# Nanobody mutants against a Rhodobacterales response regulator receiver protein

The target was a response regulator receiver protein from Rhodobacterales, or possibly one domain of it. The site lay mainly on two helices toward its C-terminus, with the loop and strand next to them.

Target sequence: MTKVLIVDDSPEDTEMLRRFCSELPSCVIETAASGSEGVARFEKWHADCVLLDYHLADNNGLSVLADLKARDPFVPVIVLSGRGSEELAAATMKAGATRYLTKRGLSLDMLRTAIEASIRWMQHAALSQRK

Starting nanobody (VHH): DVQLVESGGGLVQPGGSLRLSCAASGRTSSLKNMGWFRQAPGKEREFIGAIFLLDDWIYYALSEYGRFTISRDNSKNTLYLQMNSLRPEDTAVYYCAAAREGKGIAPQYFDYWGQGTLVTVSS

Structure prediction before any mutation:
């Protein structure tokens, strides 16, 4: 069972991402409509992957990303934005995001592949650390 | 310390193949993974994929789409990148990188870098 946390303050975007995730096998989804709610939810419900909107009303995505990584440096965080830029992609990856995607043109296959690959990488990194 | 040296780059026609090599030397026992990046002119370094040295598990970036294969030799001191069905957009400097901790795929998580080898795909 894969636990996915969606942190996004757009109801329309949250619903789109929820629908994509619901088509993944054995996926359980929780959502948060703000950065602070997202971090609080993560502490209580430790997700296997976080889908994080860059533009949040109460916070920016980089601040939330840092908070999540402080709680678990191995948690995969996929950052999403409505419109992408190379500068934003570079900044989010530098801040520790596992992947950066734009919502424009996002497909189920793109999201599924990003989630699965991010989780597998972090699981392998965590196994190596345990030894 | 660890030194990484890439080789095998060059000029190739579209549709062709190249195999890049990365020879690792020094204190390689401290490494958790090794991988390949590329940097096209005017672009950021792009992750291609990596292998975890403990169990040879390989992760490929989404943009790779099956044309590239990562492998190691029997000595486990040389990493390879087999590139098939090359296209002009594959023109880039290719870098070998290695990490002690495997925290992620971004360039800042890799502790050691080679000097790069140029691959040019042109008719």
């Amino acid at each position: 069972m894969t636990k996915v946390l969606i942190v996004d303050d757009s109801p329309e975007d949250t619903e789109m991402l929820r629908r994509f995730c619901s088509e993944l096998p054995s996926c359980v989804i929780e959502t948060a409509a703000s950065g602070s709610e997202g971090v609080a939810r993560f502490e209580k419900w430790h997700a296997d992957c976080v889908l994080l909107d860059y533009h949040l009303a109460d916070n920016n995505g980089l601040s939330v990303l840092a908070d999540l990584k402080a709680r678990d440096p191995f948690v995969p965080v996929i950052v999403l934005s409505g419109r992408g830029s190379e500068e934003l992609a570079a900044a989010t990856m530098k801040a520790g995001a596992t992947r950066y995607l734009t919502k424009r043109g996002l497909s189920l296959d793109m999201l599924r592949t990003a989630i699965e690959a991010s989780i597998r990488w972090m699981q392998h990194a965590a196994l190596s650390q345990r030894k | 310390d660890v030194q990484l040296v890439e080789s095998g780059g060059g000029l190739v026609q579209p549709g062709g193949s190249l195999r890049l090599s990365c020879a690792a030397s020094g204190r390689t026992s401290s490494l958790k993974n090794m991988g390949w990046f590329r940097q096209a002119p005017g672009k950021e370094r792009e992750f291609i994929g990596a292998i975890f040295l403990l169990d040879d598990w390989i992760y490929y970036a989404l943009s790779e789409y099956g044309r590239f294969t990562i492998s190691r030799d029997n000595s486990k001191n040389t990493l390879y990148l087999q590139m098939n069905s090359l296209r002009p957009e594959d023109t880039a400097v290719y870098y070998c990188a290695a990490a002690r901790e495997g925290k992620g795929i971004a360039p800042q998580y890799f502790d050691y870098w080679g000097q790069g080898t140029l691959v040019t795909v042109s008719s």

All structures and outcomes here were computed, with each mutant judged at its predicted interface, and none was measured. Each mutant was made from the current lead and compared with it. Residues are numbered sequentially along each chain, not by an antibody scheme.

## I105P

Ile105 in the binder's CDR3 became proline. The starting design could not be placed reliably on the target, so its contacts were unknown. The mutation was predicted to be damaging. The mutant's placement was also uncertain, leaving no structural explanation.

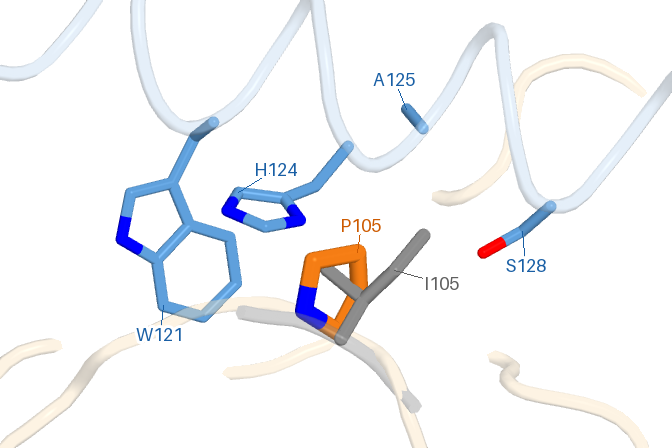
I105P near target Trp121, His124, Ala125 and Ser128, with the old binder laid onto the new pose (old side chain gray, new orange, target residues blue). Each close-up shows one of several predicted models, with close polar atoms joined by dashes; the text follows the consensus of the predictions, so the two can differ.

## A106L

Leucine replaced CDR3 Ala106, whose partners were likewise unknown. The prediction was that this would be damaging, though without a dependable complex the cause stayed open.

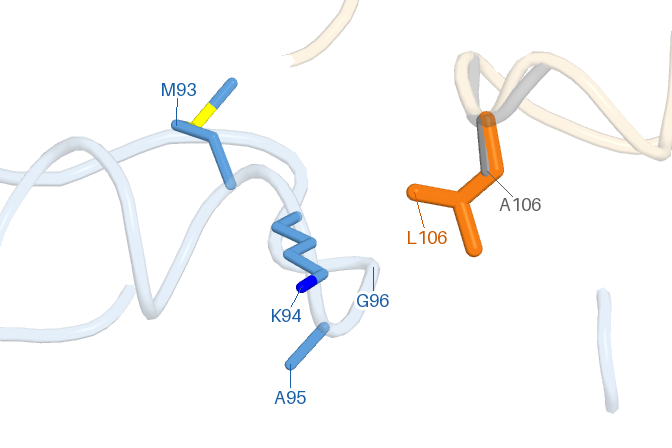
A106L near target Met93, Lys94, Ala95 and Gly96, with the old binder laid onto the new pose.

## F110R

CDR3 Phe110, with no assignable contacts, became arginine. Trading the aromatic ring for a charge was predicted to be damaging. No clear binding mode emerged to show why.

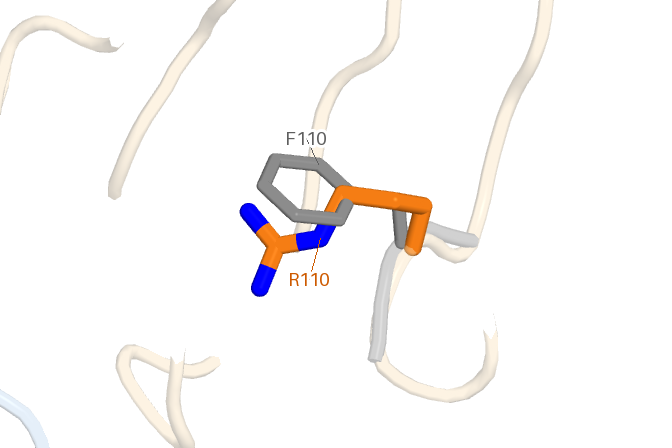
F110R, with the old binder laid onto the new pose and no target residue close enough to draw.

## E101S

Serine replaced CDR3 Glu101, another residue without known partners. This was predicted to be damaging, and the starting design remained the current lead. The docking was again too uncertain to interpret.

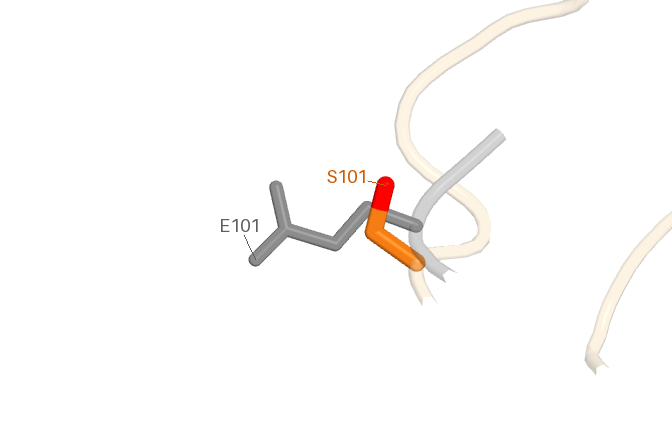
E101S, with the old binder laid onto the new pose and no target residue near enough to show.

## L54S

Leu54 in CDR2, its contacts undefined, became serine. The mutation was predicted to be advantageous, and this mutant became the current lead. The binder now had a credible placement, in which Ser54 only grazed target His124. The benefit may therefore have come from removing an awkward hydrophobic side chain more than from any new contact.

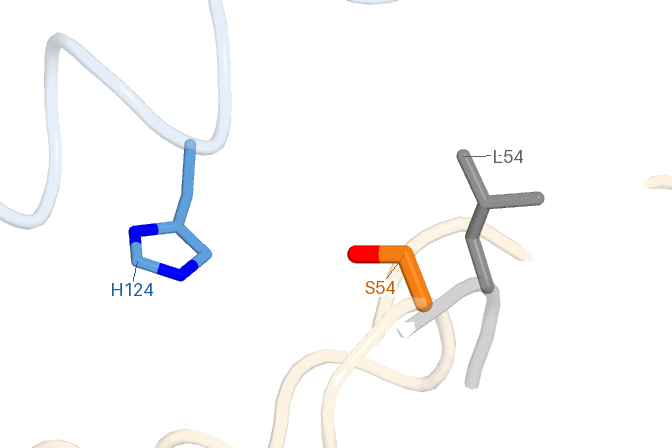
L54S beside target His124.

## F52Y

CDR2 Phe52, which rested against target Trp121 and His124, became tyrosine. The change was predicted to be strongly damaging, and the binder lost its defined placement. Tyrosine adds only a hydroxyl, so this spot probably lacked room or a polar partner for one.

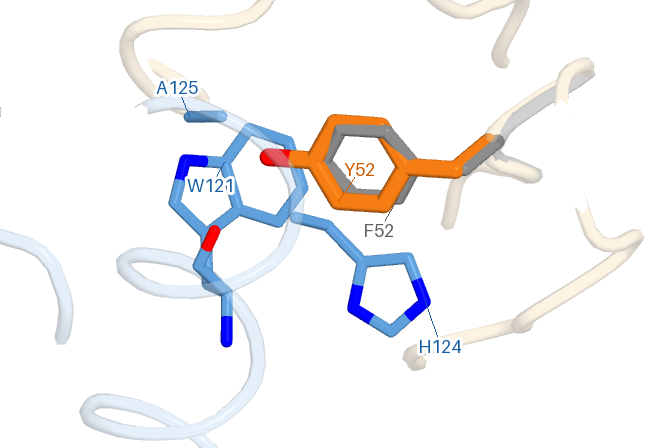
F52Y laid onto the earlier design's pose, near target Trp121, His124 and Ala125.

## K32H

Histidine replaced CDR1 Lys32, which hydrogen-bonded to target Ser128 and the backbone of target Ala125. This was predicted to be damaging. The mutant's contacts could not be trusted, but histidine may have been too short to reach those partners.

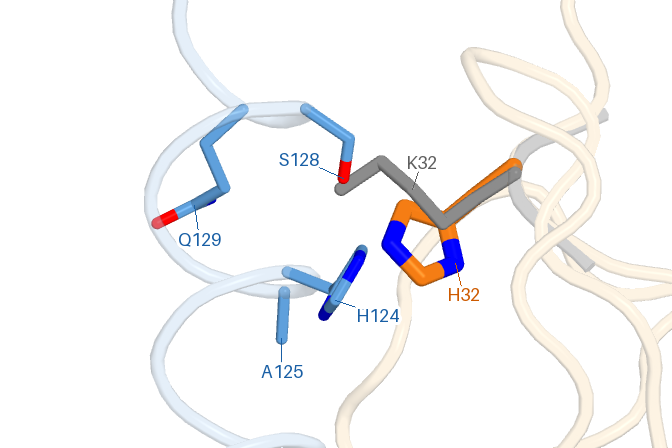
K32H near target His124, Ala125, Ser128 and Gln129.

## D55Y

CDR2 Asp55, hydrogen-bonded to target His124, became tyrosine. A strongly damaging effect was predicted, with no reliable complex. The bulky ring probably could not reproduce the short carboxylate's bond.

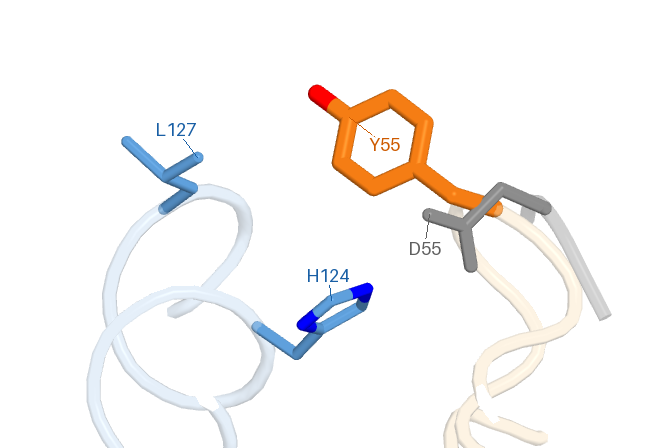
D55Y laid onto the earlier design's pose, near target His124 and Leu127.

## Y109H

CDR3 Tyr109 lay against Gly96 in a target loop and was changed to histidine. The mutation was predicted to be severely damaging and left the binding mode unresolved. A smaller, more polar ring may have covered the backbone at this glycine less well.

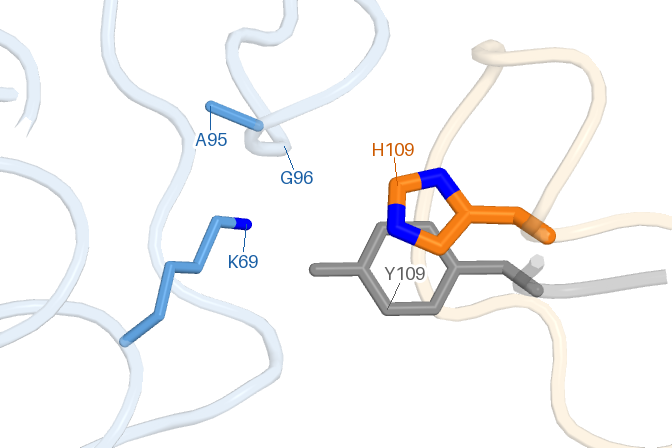
Y109H near target Lys69, Ala95 and Gly96.

## G104T

Threonine replaced CDR3 Gly104, which just brushed target Trp121. This was predicted to be highly damaging. No trustworthy contacts remained to explain it, though a side chain branched next to the backbone might have distorted the loop.

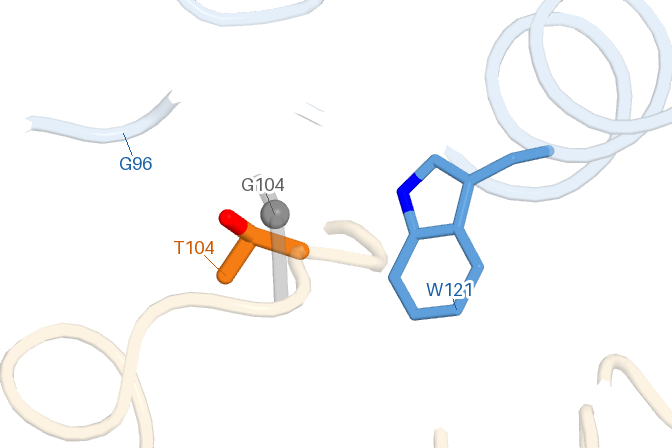
G104T laid onto the earlier design's pose, near target Gly96 and Trp121.

## G102I

CDR3 Gly102, whose backbone hydrogen-bonded to target Trp121, became isoleucine. Predicted to be advantageous, the mutation joined L54S in the current lead.

Ile102 lay along the target helix against Trp121, His124, Ala125 and Ser128. Binder Asp55, Trp57 and Leu62 gained packing against target His124, Ala117 and Thr113, respectively. The added coverage apparently outweighed the loss of binder Lys32's hydrogen bonds and of the contact between binder Lys103 and target Pro73.

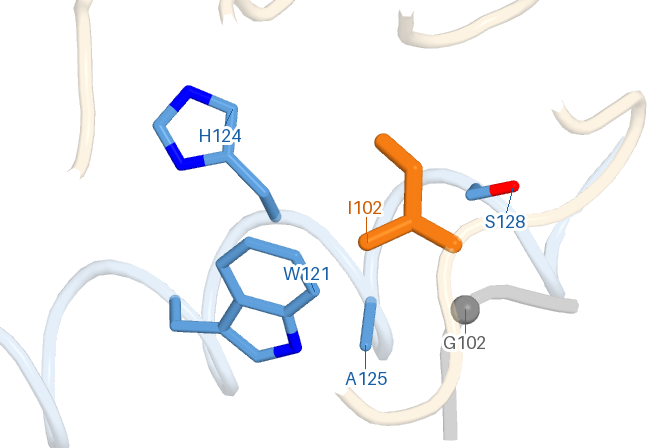
G102I with target Trp121, His124, Ala125 and Ser128.

## I105P with L54S and G102I

Binder Ile105, now touching target Met93 and Trp121, was again changed to proline. The mutation was predicted to be strongly advantageous and was carried into the current lead.

Pro105 kept both partners and added target Thr98, although binder Lys103 lost its backbone hydrogen bond to Trp121. The ring probably fixed the loop in a shape that fitted this patch. The same mutation had been damaging in the starting design, so its value seemed to depend on one or both earlier changes.

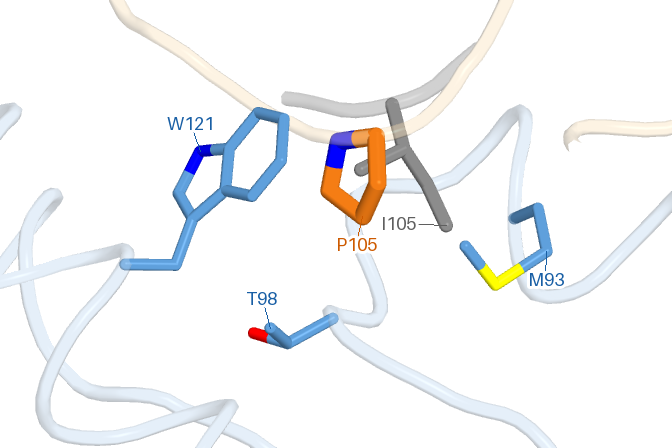
I105P with target Met93, Thr98 and Trp121.

## P105T

Threonine replaced binder Pro105, which sat against target Met93, Thr98 and Trp121. The effect was predicted to be severely damaging. Thr105 reached only Trp121, and binder Phe47 and Ala50 lost contact with that tryptophan. A polar, less constrained residue likely suited this largely nonpolar patch poorly.

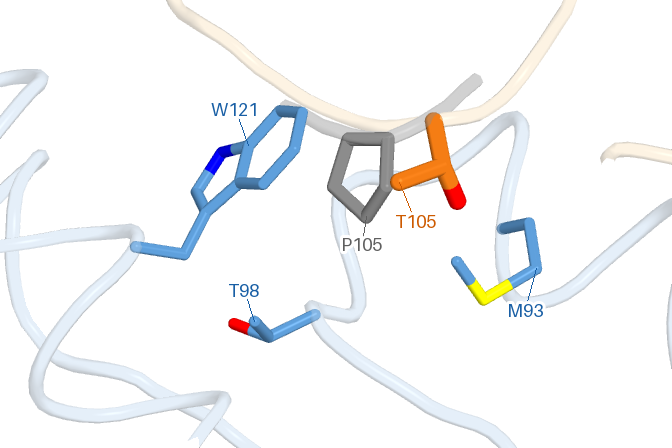
P105T with target Met93, Thr98 and Trp121.

## G104L

Binder Gly104, in marginal contact with target Trp121 and Met122, became leucine. This was predicted to be tolerated, with essentially no change, and the current lead kept glycine.

Leu104 packed against target Gly96 and Met122. Binder Lys103 regained its backbone bond to target Trp121, while binder Ala50 lost its contact there. Gains and losses presumably cancelled. Threonine had been tried in an earlier lead, so its different outcome could reflect either branching or background.

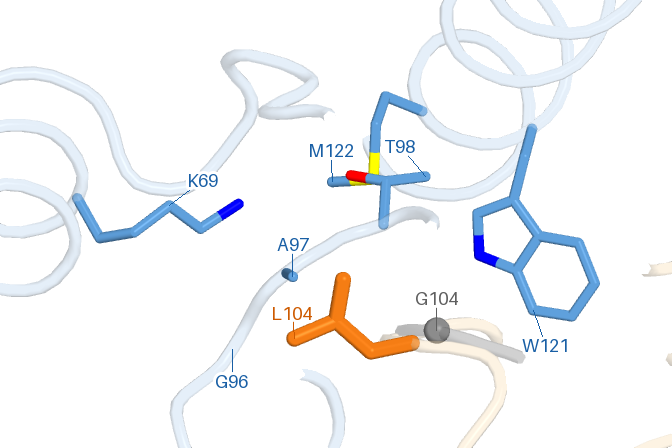
G104L near target Gly96, Thr98, Trp121 and Met122.

## D55Y with L54S, G102I and I105P

Binder Asp55, now both packing against and hydrogen-bonding to target His124, again became tyrosine. The mutation was predicted to be strongly damaging, and no dependable placement survived. The same result in two backgrounds suggested a preference for a compact hydrogen-bonding group here.

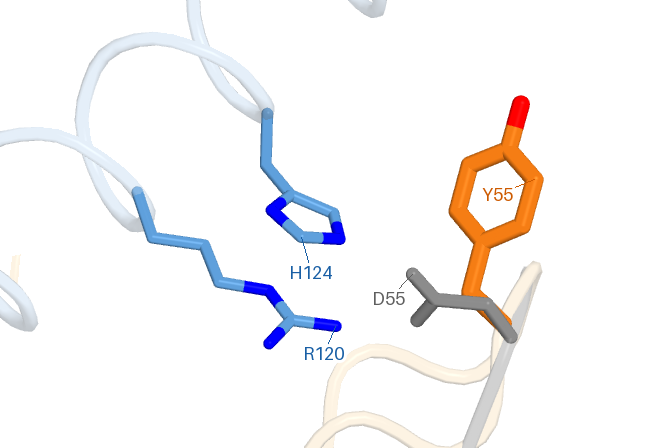
D55Y laid onto the earlier design's pose, near target Arg120 and His124.

## F52P

Proline replaced binder Phe52, the neighbour of target Trp121 and His124. A highly damaging effect was predicted. Pro52 touched only His124, and binder Phe47 also lost Trp121. Binder Lys32 and Ile102 gained hydrogen bonds to target Ser128, but these apparently could not make up for uncovering the tryptophan. Proline may also have strained CDR2.

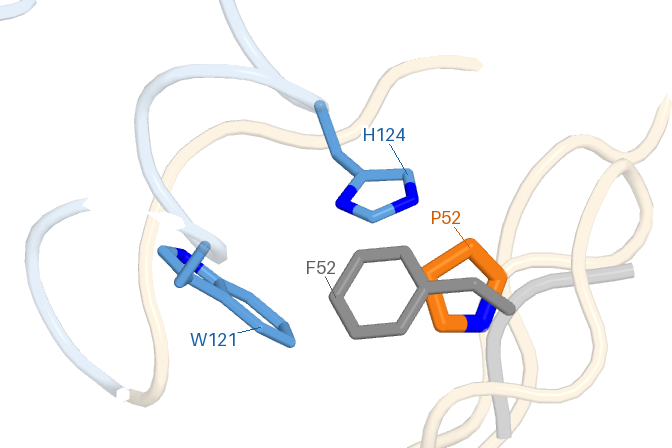
F52P with target Trp121 and His124.

## F52L

Binder Phe52, against the same Trp121 and His124, became leucine. This was predicted to be severely damaging. Leu52 kept both partners, binder Trp57 lost target His124, and binder Leu62 gained target Leu101 and Ala114. These shifts alone hardly explained so large an effect. Together with the tyrosine and proline results, it suggested a need for a flat, unsubstituted aromatic ring.

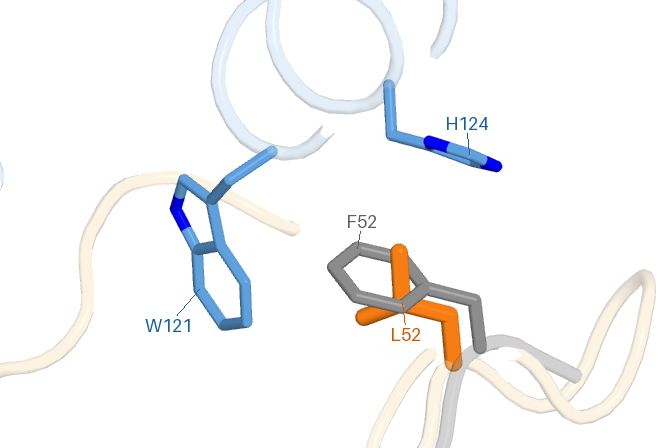
F52L with target Trp121 and His124.

## P105V

Valine replaced binder Pro105 at target Met93, Thr98 and Trp121. The mutation was predicted to be damaging. Val105 kept Met93 and Trp121 but lost Thr98, which binder Tyr59 now touched. Valine cost less than the similarly shaped threonine, suggesting that nonpolar character mattered and that proline's ring offered something more.

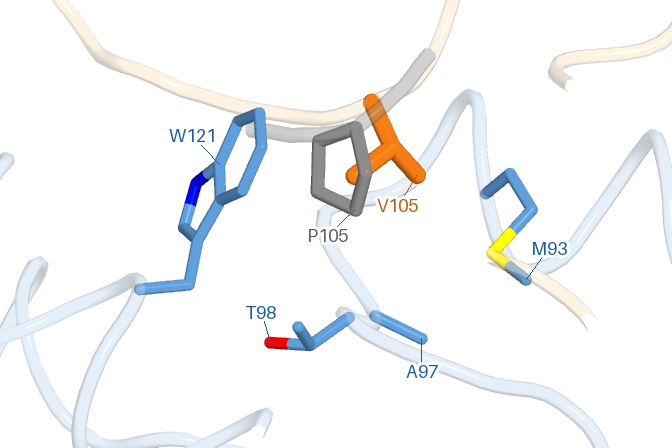
P105V with target Met93, Ala97, Thr98 and Trp121.

## The design with L54S, G102I and I105P

The best design carried these three mutations, which together were predicted to be strongly advantageous over the start and gave a confidently modelled interface.

Final sequence: DVQLVESGGGLVQPGGSLRLSCAASGRTSSLKNMGWFRQAPGKEREFIGAIFLSDDWIYYALSEYGRFTISRDNSKNTLYLQMNSLRPEDTAVYYCAAAREIKGPAPQYFDYWGQGTLVTVSS

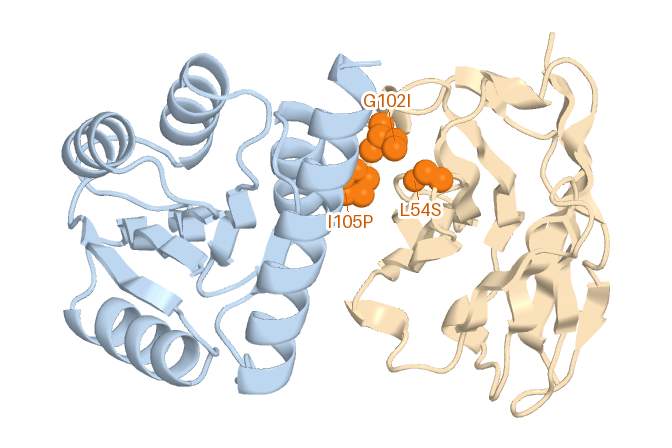
The whole final complex, with the target pale blue, the binder pale orange and the side chains changed by L54S, G102I and I105P as orange spheres.

## What the predictions favored

The modelled interface centred on target Trp121 and His124. Binder Phe47, Ala50, Phe52, Tyr59, Ile102 and Pro105 surrounded the tryptophan, while Phe52, Asp55, Trp57 and Ile102 met the histidine.

Polar contacts bordered this core. Binder Lys43 and Glu44 formed salt bridges with target Glu86 and Lys94, respectively. Hydrogen bonds joined binder Tyr59 and the Tyr60 backbone to target Arg99, binder Gln108 to the backbone of target Met93 and Lys94, and binder Lys32 to target Ser128. Of these binder positions, only 32 was varied.

In the binder, the predictions favored phenylalanine at 52, a small polar residue at 54, aspartate at 55, a hydrophobic side chain at 102 and, with those in place, proline at 105. They also favored keeping Lys32 and Tyr109 over histidine, and accepted glycine or leucine at 104. They argued against altering the ring at 52, a bulky aromatic at 55, threonine at 104 in the lead where it was tried, and valine or especially polar threonine at 105.